# A minibinder against ribosomal protein S6 kinase related b

A tryptophan, its broad indole ring flanked by leucines and a phenylalanine, marks one edge of this site on ribosomal protein S6 kinase related b, from Euteleostomi. Farther along the chain, helices, loops and short strands add a mixture of greasy and acidic side chains. The binder was a 65-residue miniprotein with three helices and a C-terminal tail.

Target sequence: MGADGSKNRKRPSEGQENEHLSSGWRGFLSNIGLSVPAGLCRLAPSALHLGQRRMLQGKAPEIPDHVLRLAGVGPHKLRAEWSLPGFITMFLPEFPHRTVPGHEHFQVLGYIAKGSFGPILKVKDKVKQKTYAVKVIPKAEILRLGVLEQSKEEVVVQRQVRHPFVHDLQDCWQTQRHVYIMCDYCSTGDLYTYWQMIGQFPEDTVRVFAAELGCALGFLHDFGVIHRDVKMENILLTDNGHIRLADFGLSRRLERGGRAFTICGTIQYMAPEVLSGGPYNHAADWWSLGILLFSLATGKVSYCCLFAWSAGRLISQ

Starting binder: MTRREQLERAADITIRAARRRGYYDLARELRRNVREADSAARIELIIQFFFFKNGHLLNGDDDDQ

In silico complex, binder last:
């Protein structure tokens, strides 16, 4: 029987955050410093310079001209001449402006993952004692990658949808140099990591996931939204045995009957019509779901990848 | 014995193991989730997700021996 202090040998919980930071993200976190004041208020200024791991080979005209015009800069001007009010205005109204990176009572607990456009941090609200996931995106990266409208679309879509099997947006805002998108933190993890551990699911389990994901997709499609990145990595698991479809970073509004042409998504899951550059519609999400469910039922990733690649080749010829 | 009964017993064993190691909140949450489950398949998912998330805490050291 352990006396009160005899059970000191605890394994680290899910909190091995310091050892999982990538070299680029380690530099990012070091530069904003764990030695700075509390919370997210110190995440902003110098992080942009760490994001310049890209070579400075010439002054890349990577920023589209229309983005430069929105920032109040001439079509041939780059970077350093953006006016601060214009820089804030171009992210409104979708991202309310705040002078501090987060709430005064936030505590950064660690690094979760690299998102499509920036790090995803684990934060705790000290007042509510609740943990969130916050995607932190340098505005310079959004402009460099030409994804301003896509970033706005993500929050417009996710803010409006509420469904038991869709992961909720909790908050979004901007500071001088960064954009923040906050969701609940899902401590159980994602379906891909879980599937890697077990390899194959019982048929009854696959049916439950199919029903829940099907409901989520049906709801989104009736709402006039296409997800475009349905995959195991974007399925979060809850402690009560349910799933939530997450990550709307490639989603867009698309009414039924509409067509899309952007090649996007994850190759192993992409429908042939997406690989071919369109036209495609909401059926592309159902194709991706089919690939996902097949992998759950069979335990095979390479088979699903080969099928998707083969189908894509036939179509692209 | 029914599959649901087997899963409920597995949950009871897991709950006791968590309590022996001082993880009272985890044990309480697991009990609640299993209690509120609508099917055996749900109970199985709850247990599997619990071990996926917390299994390293229950594979503990030899101190319990």
């Amino acid at each position: 029987m352990g006396a009160d202090g005899s059970k000191n040998r605890k394994r680290p919980s899910e909190g091995q955050e310091n050892e999982h930071l990538s070299s680029g993200w380690r530099g990012f976190l070091s530069n904003i410093g764990l030695s700075v004041p509390a919370g997210l208020c110190r995440l902003a200024p110098s992080a942009l310079h760490l994001g310049q791991r890209r070579m400075l080979q010439g002054k890349a005209p990577e920023i589209p001209d229309h983005v430069l015009r929105l920032a109040g800069v001439g079509p041939h001007k780059l970077r350093a001449e953006w006016s601060l009010p214009g820089f804030i205005t171009m992210f409104l109204p979708e991202f309310p402006h705040r002078t501090v990176p987060g709430h005064e009572h936030f505590q950064v607990l660690g690094y979760i993952a690299k998102g499509s456009f920036g790090p995803i941090l684990k934060v705790k609200d000290k007042v509510k004692q609740k943990t969130y996931a916050v995607k932190v995106i340098p505005k310079a990266e959004i402009l460099r990658l030409g994804v301003l409208e896509q970033s706005k679309e993500e929050v417009v879509v996710q803010r409006q949808v509420r469904h038991p099997f869709v992961h909720d947006l909790q908050d979004c805002w901007q500071t001088q140099r960064h954009v923040y998108i906050m969701c609940d933190y899902c401590s159980t993890g994602d379906l891909y990591t879980y599937w890697q551990m077990i390899g194959q699911f019982p048929e009854d389990t696959v049916r439950v996931f199919a029903a829940e994901l099907g409901c989520a997709l049906g709801f989104l499609h009736d709402f006039g939204v296409i997800h475009r990145d349905v995959k195991m990595e974007n399925i979060l698991l809850t402690d009560n045995g349910h799933i939530r479809l997450a990550d709307f970073g490639l989603s867009r509004r698309l009414e039924r009957g509409g067509r899309a042409f952007t090649i996007c998504g994850t190759i192993q899951y992409m429908a042939p019509e997406v690989l071919s550059g369109g036209p495609y519609n909401h059926a592309a999400d159902w194709w991706s779901l089919g690939i996902l469910l097949f992998s759950l039922a069979t335990g095979k990733v390479s088979y699903c990848c080969l099928f998707a690649w083969s189908a894509g080749r036939l179509i692209s010829q | 014995m029914t599959r649901r009964e087997q899963l409920e017993r597995a949950a009871d064993i897991t709950i006791r193991a968590a309590r022996r190691r001082g993880y009272y909140d985890l044990a309480r949450e697991l009990r609640r989730n299993v209690r509120e489950a609508d099917s055996a398949a749900r109970i199985e998912l709850i247990i599997q997700f619990f071990f996926f998330k917390n299994g390293h805490l229950l594979n503990g050291d030899d101190d319990d021996q």

Every structure and binding outcome here came from computational prediction, and nothing was measured at the bench. All mutations were made in the binder, and each mutant was compared with its parent, the best design up to that point.

## The tail and the third helix

The first mutation, Asp64Val, replaced a tail residue that had no stable contact with the target. Computationally, the mutant bound more favorably than the starting design and became the parent. The binder settled into a slightly altered position, with Val64 against the target's Gly24, Trp25 and Phe28, while binder Phe51 gained the target's Leu21 and Phe28. A small hydrocarbon side chain probably suited this aromatic patch better than a carboxylate, which is costly to pull out of water.

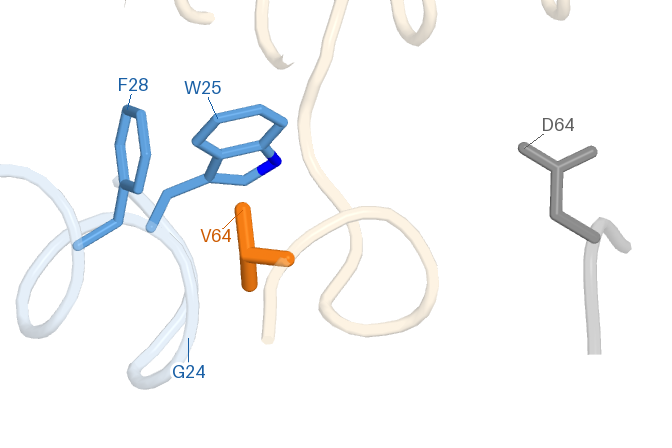
Asp64Val beside target Gly24, Trp25 and Phe28, with the old binder laid onto the new pose, the old side chain gray, the new one orange and target residues blue. These views use one predicted model apiece and draw its polar contacts as dashes; the description keeps to bonds found in a majority of the models.

Gln6Phe and Lys53Ile came together. Gln6, in the first helix, had rested on the target's Ile32. Lys53, in the third, had touched target Thr188, hydrogen-bonded to Ser187 and formed a salt bridge with Asp239. The pair probably left the binder holding the target far less tightly, and no reliable complex emerged. Isoleucine can supply neither of lysine's polar interactions, a plausible cause, although Phe6 may have contributed.

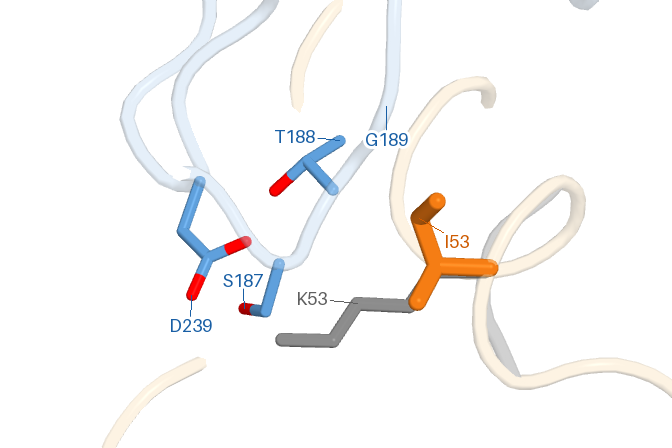
Lys53Ile, laid onto the parent's pose, with target Ser187, Thr188, Gly189 and Asp239.

Ile47Val shortened a third-helix residue that lay against the target's Leu34, and Asp61Lys reversed a tail charge that only grazed target Ser22 and Trp25. Judged against the parent, the pair greatly diminished predicted binding. Neither new residue held a contact, and the binder moved, pulling its Ala10, Ala17 and Phe51 off the target's Ile32, Trp25 and Leu21, respectively. Either the shorter reach or the reversed charge could have unsettled it.

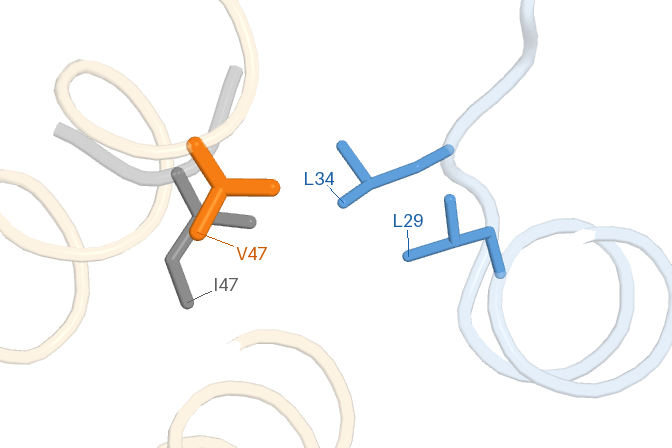
Ile47Val with target Leu29 and Leu34.

Next came Phe49Ile and Asn59Gln. In the third helix, Phe49 had nestled among the target's Thr188, Tyr194, Phe209, Leu237 and Gly241. In the tail, Asn59 had touched target Leu21 and hydrogen-bonded to the backbone of His20 and Ser22. With both included, the binder was expected to outbind the parent, and both were carried forward.

Ile49 retained Tyr194 and Leu237, while Gln59 merely brushed the target. Binder Ala41, Leu45 and Asp63 gained target Asp204, Thr205 and Trp25, respectively, though other contacts lapsed. A smaller residue at 49 may have let the helix seat differently, but the contacts offered no clear explanation.

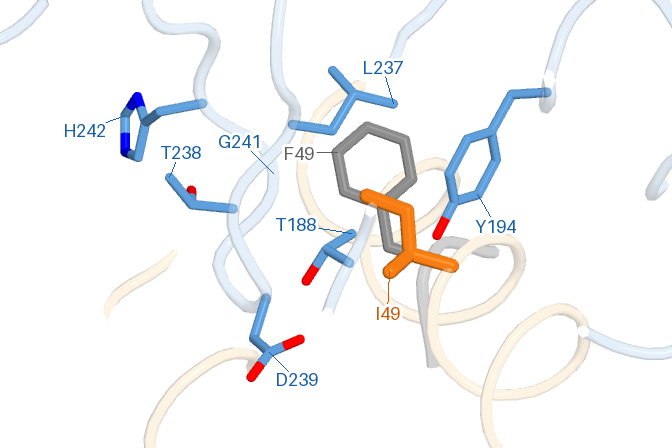
Phe49Ile with target Thr188, Tyr194, Leu237, Thr238, Asp239, Gly241 and His242.

## Polar contacts along the interface

Arg42Ser removed a third-helix side chain that formed a salt bridge with the target's Glu212 and hydrogen-bonded to His242 and the backbone of Gly241. Our model estimated that this sharply diminished binding, and it could no longer place the binder with confidence. Serine is short and uncharged, so it presumably could not replace an arginine that joined a target helix and strand in one polar network.

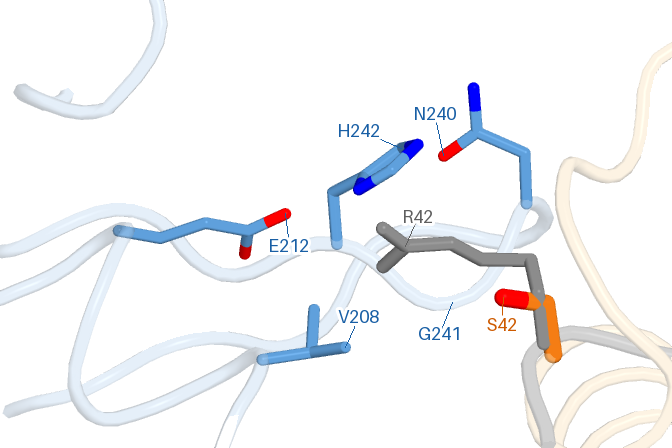
Arg42Ser with target Val208, Glu212, Asn240, Gly241 and His242.

Gln48Ala trimmed a third-helix residue lying on the target's Ser35, and Gly60Asp altered a tail residue whose backbone hydrogen-bonded to target Trp25. In the modelled complex, the pair made the binder less sticky. Asp60 kept that bond, but Ala48 scarcely reached Ser35, and binder Phe51 lost target Phe28. Thinner packing or a less flexible tail could have been responsible.

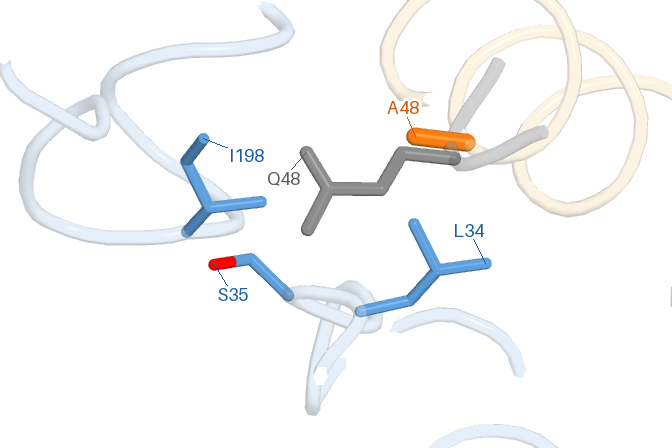
Gln48Ala with target Leu34, Ser35 and Ile198.

Asp63Thr changed another tail residue resting on the target's Trp25. By computation, the mutant bound less favorably than the parent. Thr63 kept the contact and added a hydrogen bond to Trp25, but binder Gly60 lost its own bond to that residue, and Asp61 lost its bonds to target Ser22 and Gly24. The local gain seemed to come at the expense of the tail's wider arrangement.

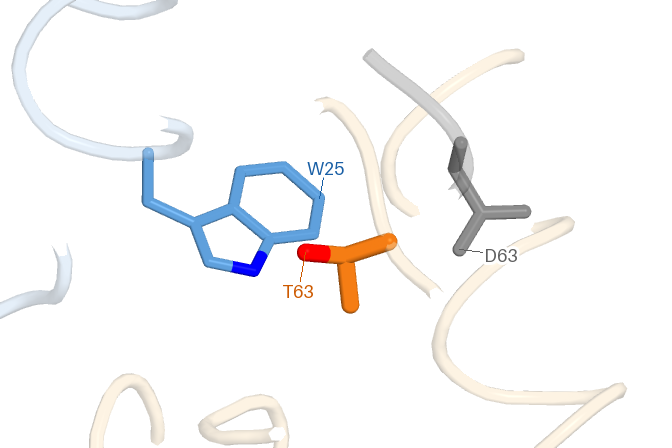
Asp63Thr with target Trp25.

## The far end of the third helix

Phe52Ala and Lys53Arg altered neighbors. Phe52 had lain among the target's Pro37, Tyr194 and Met197, while Lys53 bonded to target Ser187 and Asp239. Together the mutations probably left binding much weaker. Ala52 reached only Tyr194, and Arg53 kept the salt bridge but exchanged Ser187 for contact with Thr188. An underfilled hydrophobic pocket was a likely cost, though the lost hydrogen bond may also have mattered.

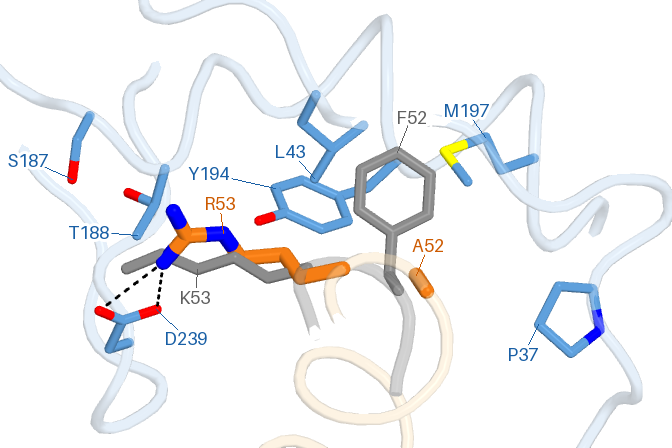
Phe52Ala and Lys53Arg with target Pro37, Leu43, Ser187, Thr188, Tyr194, Met197 and Asp239.

Phe52Ile revisited that pocket, accompanied by Asn54Tyr at a position with no lasting target contact. Set against the parent, the pair improved predicted binding, and this mutant became the new parent. Ile52 kept the target's Pro37, Tyr194 and Met197, added Leu43, and made a main-chain hydrogen bond with the backbone of Cys41. Binder Lys53 gained a hydrogen bond to target Thr188, while Tyr54 only skimmed Asp239. The pocket appeared to need hydrophobic bulk more than an aromatic ring, although neither mutation was tested alone.

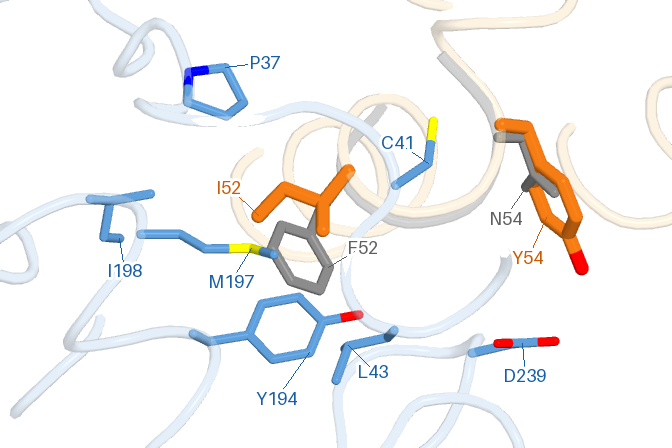
Phe52Ile and Asn54Tyr with target Pro37, Cys41, Leu43, Tyr194, Met197, Ile198 and Asp239.

## The first helix and the turn at target Asn240

Thr14Ile changed a first-helix residue at the fringe of the target's Trp25 and Phe28, and Ile46Leu changed a third-helix residue against target Asn240. As long as both were present, the binder was predicted to underperform the parent. Ile14 engaged both rings and Leu46 still met Asn240, but binder Gln48 lost target Ser35 and Leu45 lost Thr205. Better packing in one place may have disturbed the fit elsewhere.

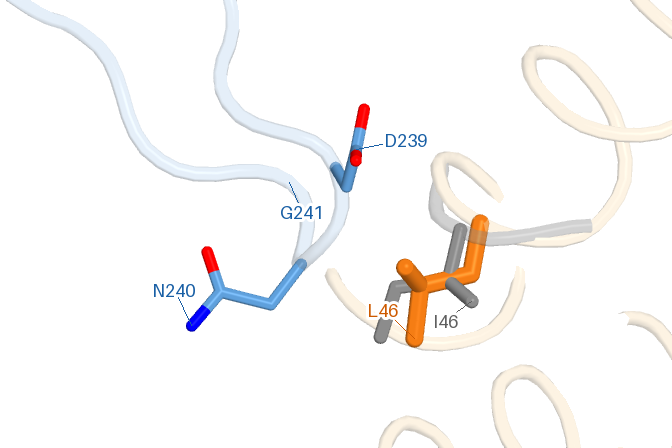
Ile46Leu with target Asp239, Asn240 and Gly241.

Ile46Gln put an amide at the same Asn240 contact, and Tyr54His replaced the ring at the edge of target Asp239. The model estimated that the pair greatly diminished binding. Gln46 hydrogen-bonded to the backbone of Asp239 and Asn240, but His54 held no contact and binder Arg42 no longer lay against target Gly241. The new bonds may not have repaid the cost of shedding water from an amide, and His54 could have shared the blame.

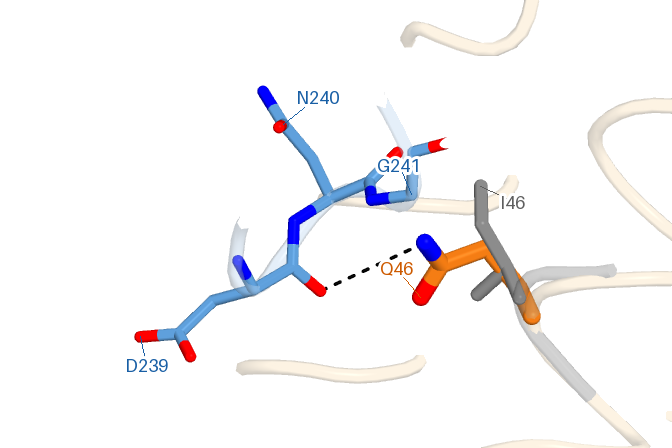
Ile46Gln with target Asp239, Asn240 and Gly241.

Ile13Gly stripped away a first-helix side chain that leaned on the target's Phe28. In the prediction, this rendered the binder far less sticky. Gly13 touched nothing steadily and the binder moved, with its Ala10 leaving target Phe28 and Ile32 and its Arg3 losing a hydrogen bond to the Ile32 backbone. Glycine both removes hydrophobic surface and destabilizes helices, and either effect could have loosened this flank.

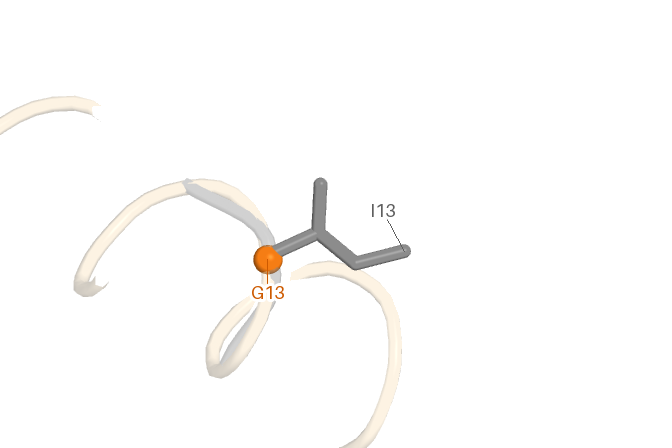
Ile13Gly, with the old binder laid onto the new pose and no target residue near enough to draw.

## The second helix and the middle of the third

Glu44Asp shortened a third-helix residue that rested on the target's Leu34. Computationally, the mutant bound far less favorably than the parent. Asp44 ended up faintly touching target Pro202 and Thr205 as the binder slid. Binder Arg3 found a salt bridge with target Asp204, but Arg3 and Ala10 lost their hold on the Phe28 and Ile32 patch. Since the charge was unchanged, glutamate's extra methylene, or its greater preference for helices, probably mattered.

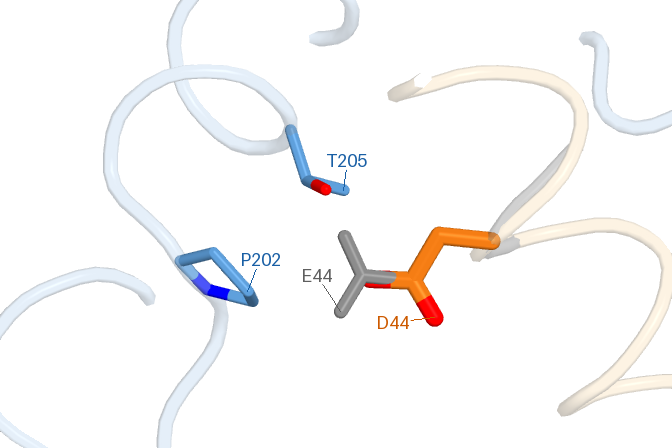
Glu44Asp with target Pro202 and Thr205, the old binder laid onto the new pose.

Glu29Ala removed a second-helix carboxylate that sat near the like charge of the target's Asp239. It probably left the binder holding on about as tightly, and the parent was retained. Ala29 made no stable contact. Any repulsion had perhaps been mild, as it often is where water screens the charges.

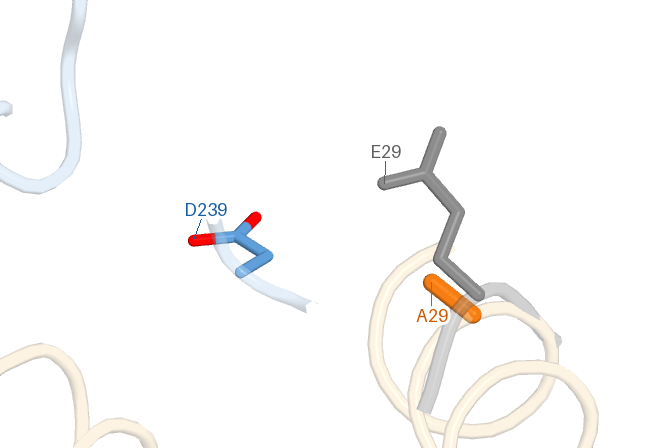
Glu29Ala with target Asp239.

Ile46Val, made alone, trimmed the side chain against the target's Asn240. Judged against the parent, it brought essentially no change in predicted binding and was not kept. Val46 preserved the contact, so isoleucine's extra carbon seemed dispensable. Both residues branch at the beta carbon, unlike leucine and glutamine, which hinted at a shape preference, but those two had been tried only alongside other mutations.

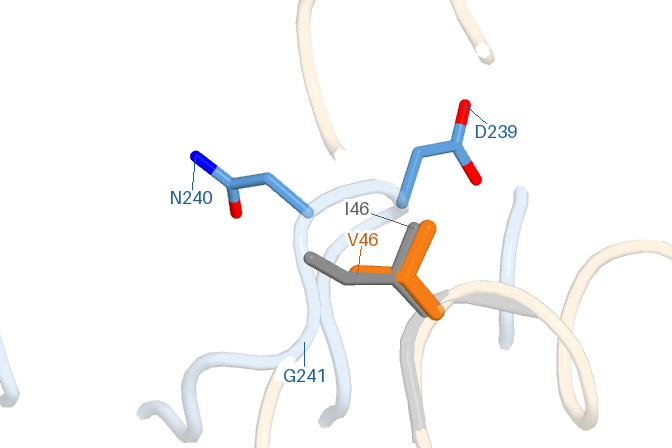
Ile46Val with target Asp239, Asn240 and Gly241.

Leu45Glu put a charge where the third helix met the target's Thr205, Phe209 and Gly241, and Val64Ala shrank the tail's contact with target Gly24, Trp25 and Phe28. With both included, the binder was expected to fall far short of the parent. It adopted a different pose, in which neither new residue held the target. Each mutation withdrew hydrophobic surface from an aromatic partner, so both plausibly contributed.

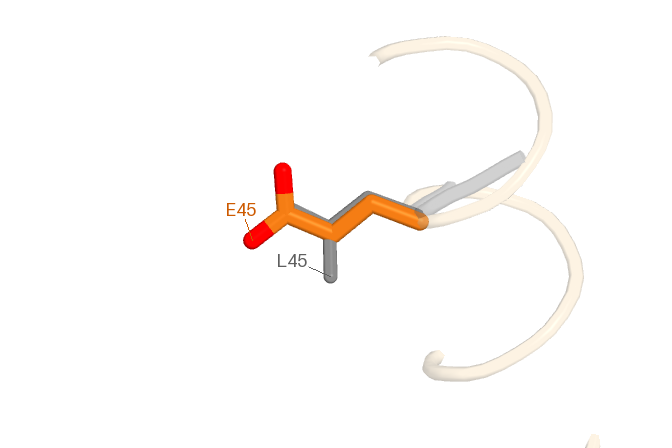
Leu45Glu, with the old binder laid onto the new pose and no target residue within drawing range.

## The whole interface

The best design carried Phe49Ile, Phe52Ile, Asn54Tyr, Asn59Gln and Asp64Val. Its interface was modelled with confidence, and it was predicted to bind far better than the start.

Final binder: MTRREQLERAADITIRAARRRGYYDLARELRRNVREADSAARIELIIQIFFIKYGHLLQGDDDVQ

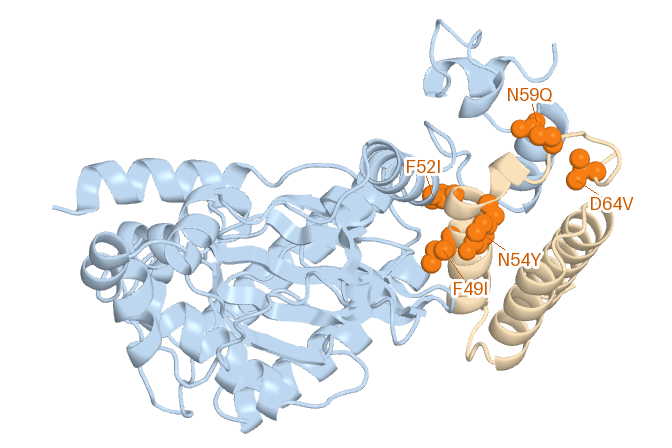
The final complex, with the target pale blue, the binder pale orange and the side chains that differ from the start shown as orange spheres.

The predictions favored a third helix with aliphatic side chains at binder positions 45, 49 and 52, covering the target's surface around Phe209, Leu237, Tyr194 and Met197. Beside them, they favored Arg42 reaching target Glu212, Gly241 and His242, and Lys53 reaching target Ser187, Thr188 and Asp239. Isoleucine or valine served at binder position 46, and the charge at 29 mattered little.

On the other flank, the models favored hydrophobic cover for the target's Trp25 and Phe28, supplied by binder Ile13, Phe51 and Val64, with Glu44 and Ile47 long enough to reach target Leu34. The clearest things to avoid, each tested alone, were shortening binder Arg42, Ile13 or Glu44, and trading the tail's hydrogen-bond network for a local bond at 63. Paired mutations also argued, less directly, against a charge at 45, a polar residue at 46 and alanine at 52.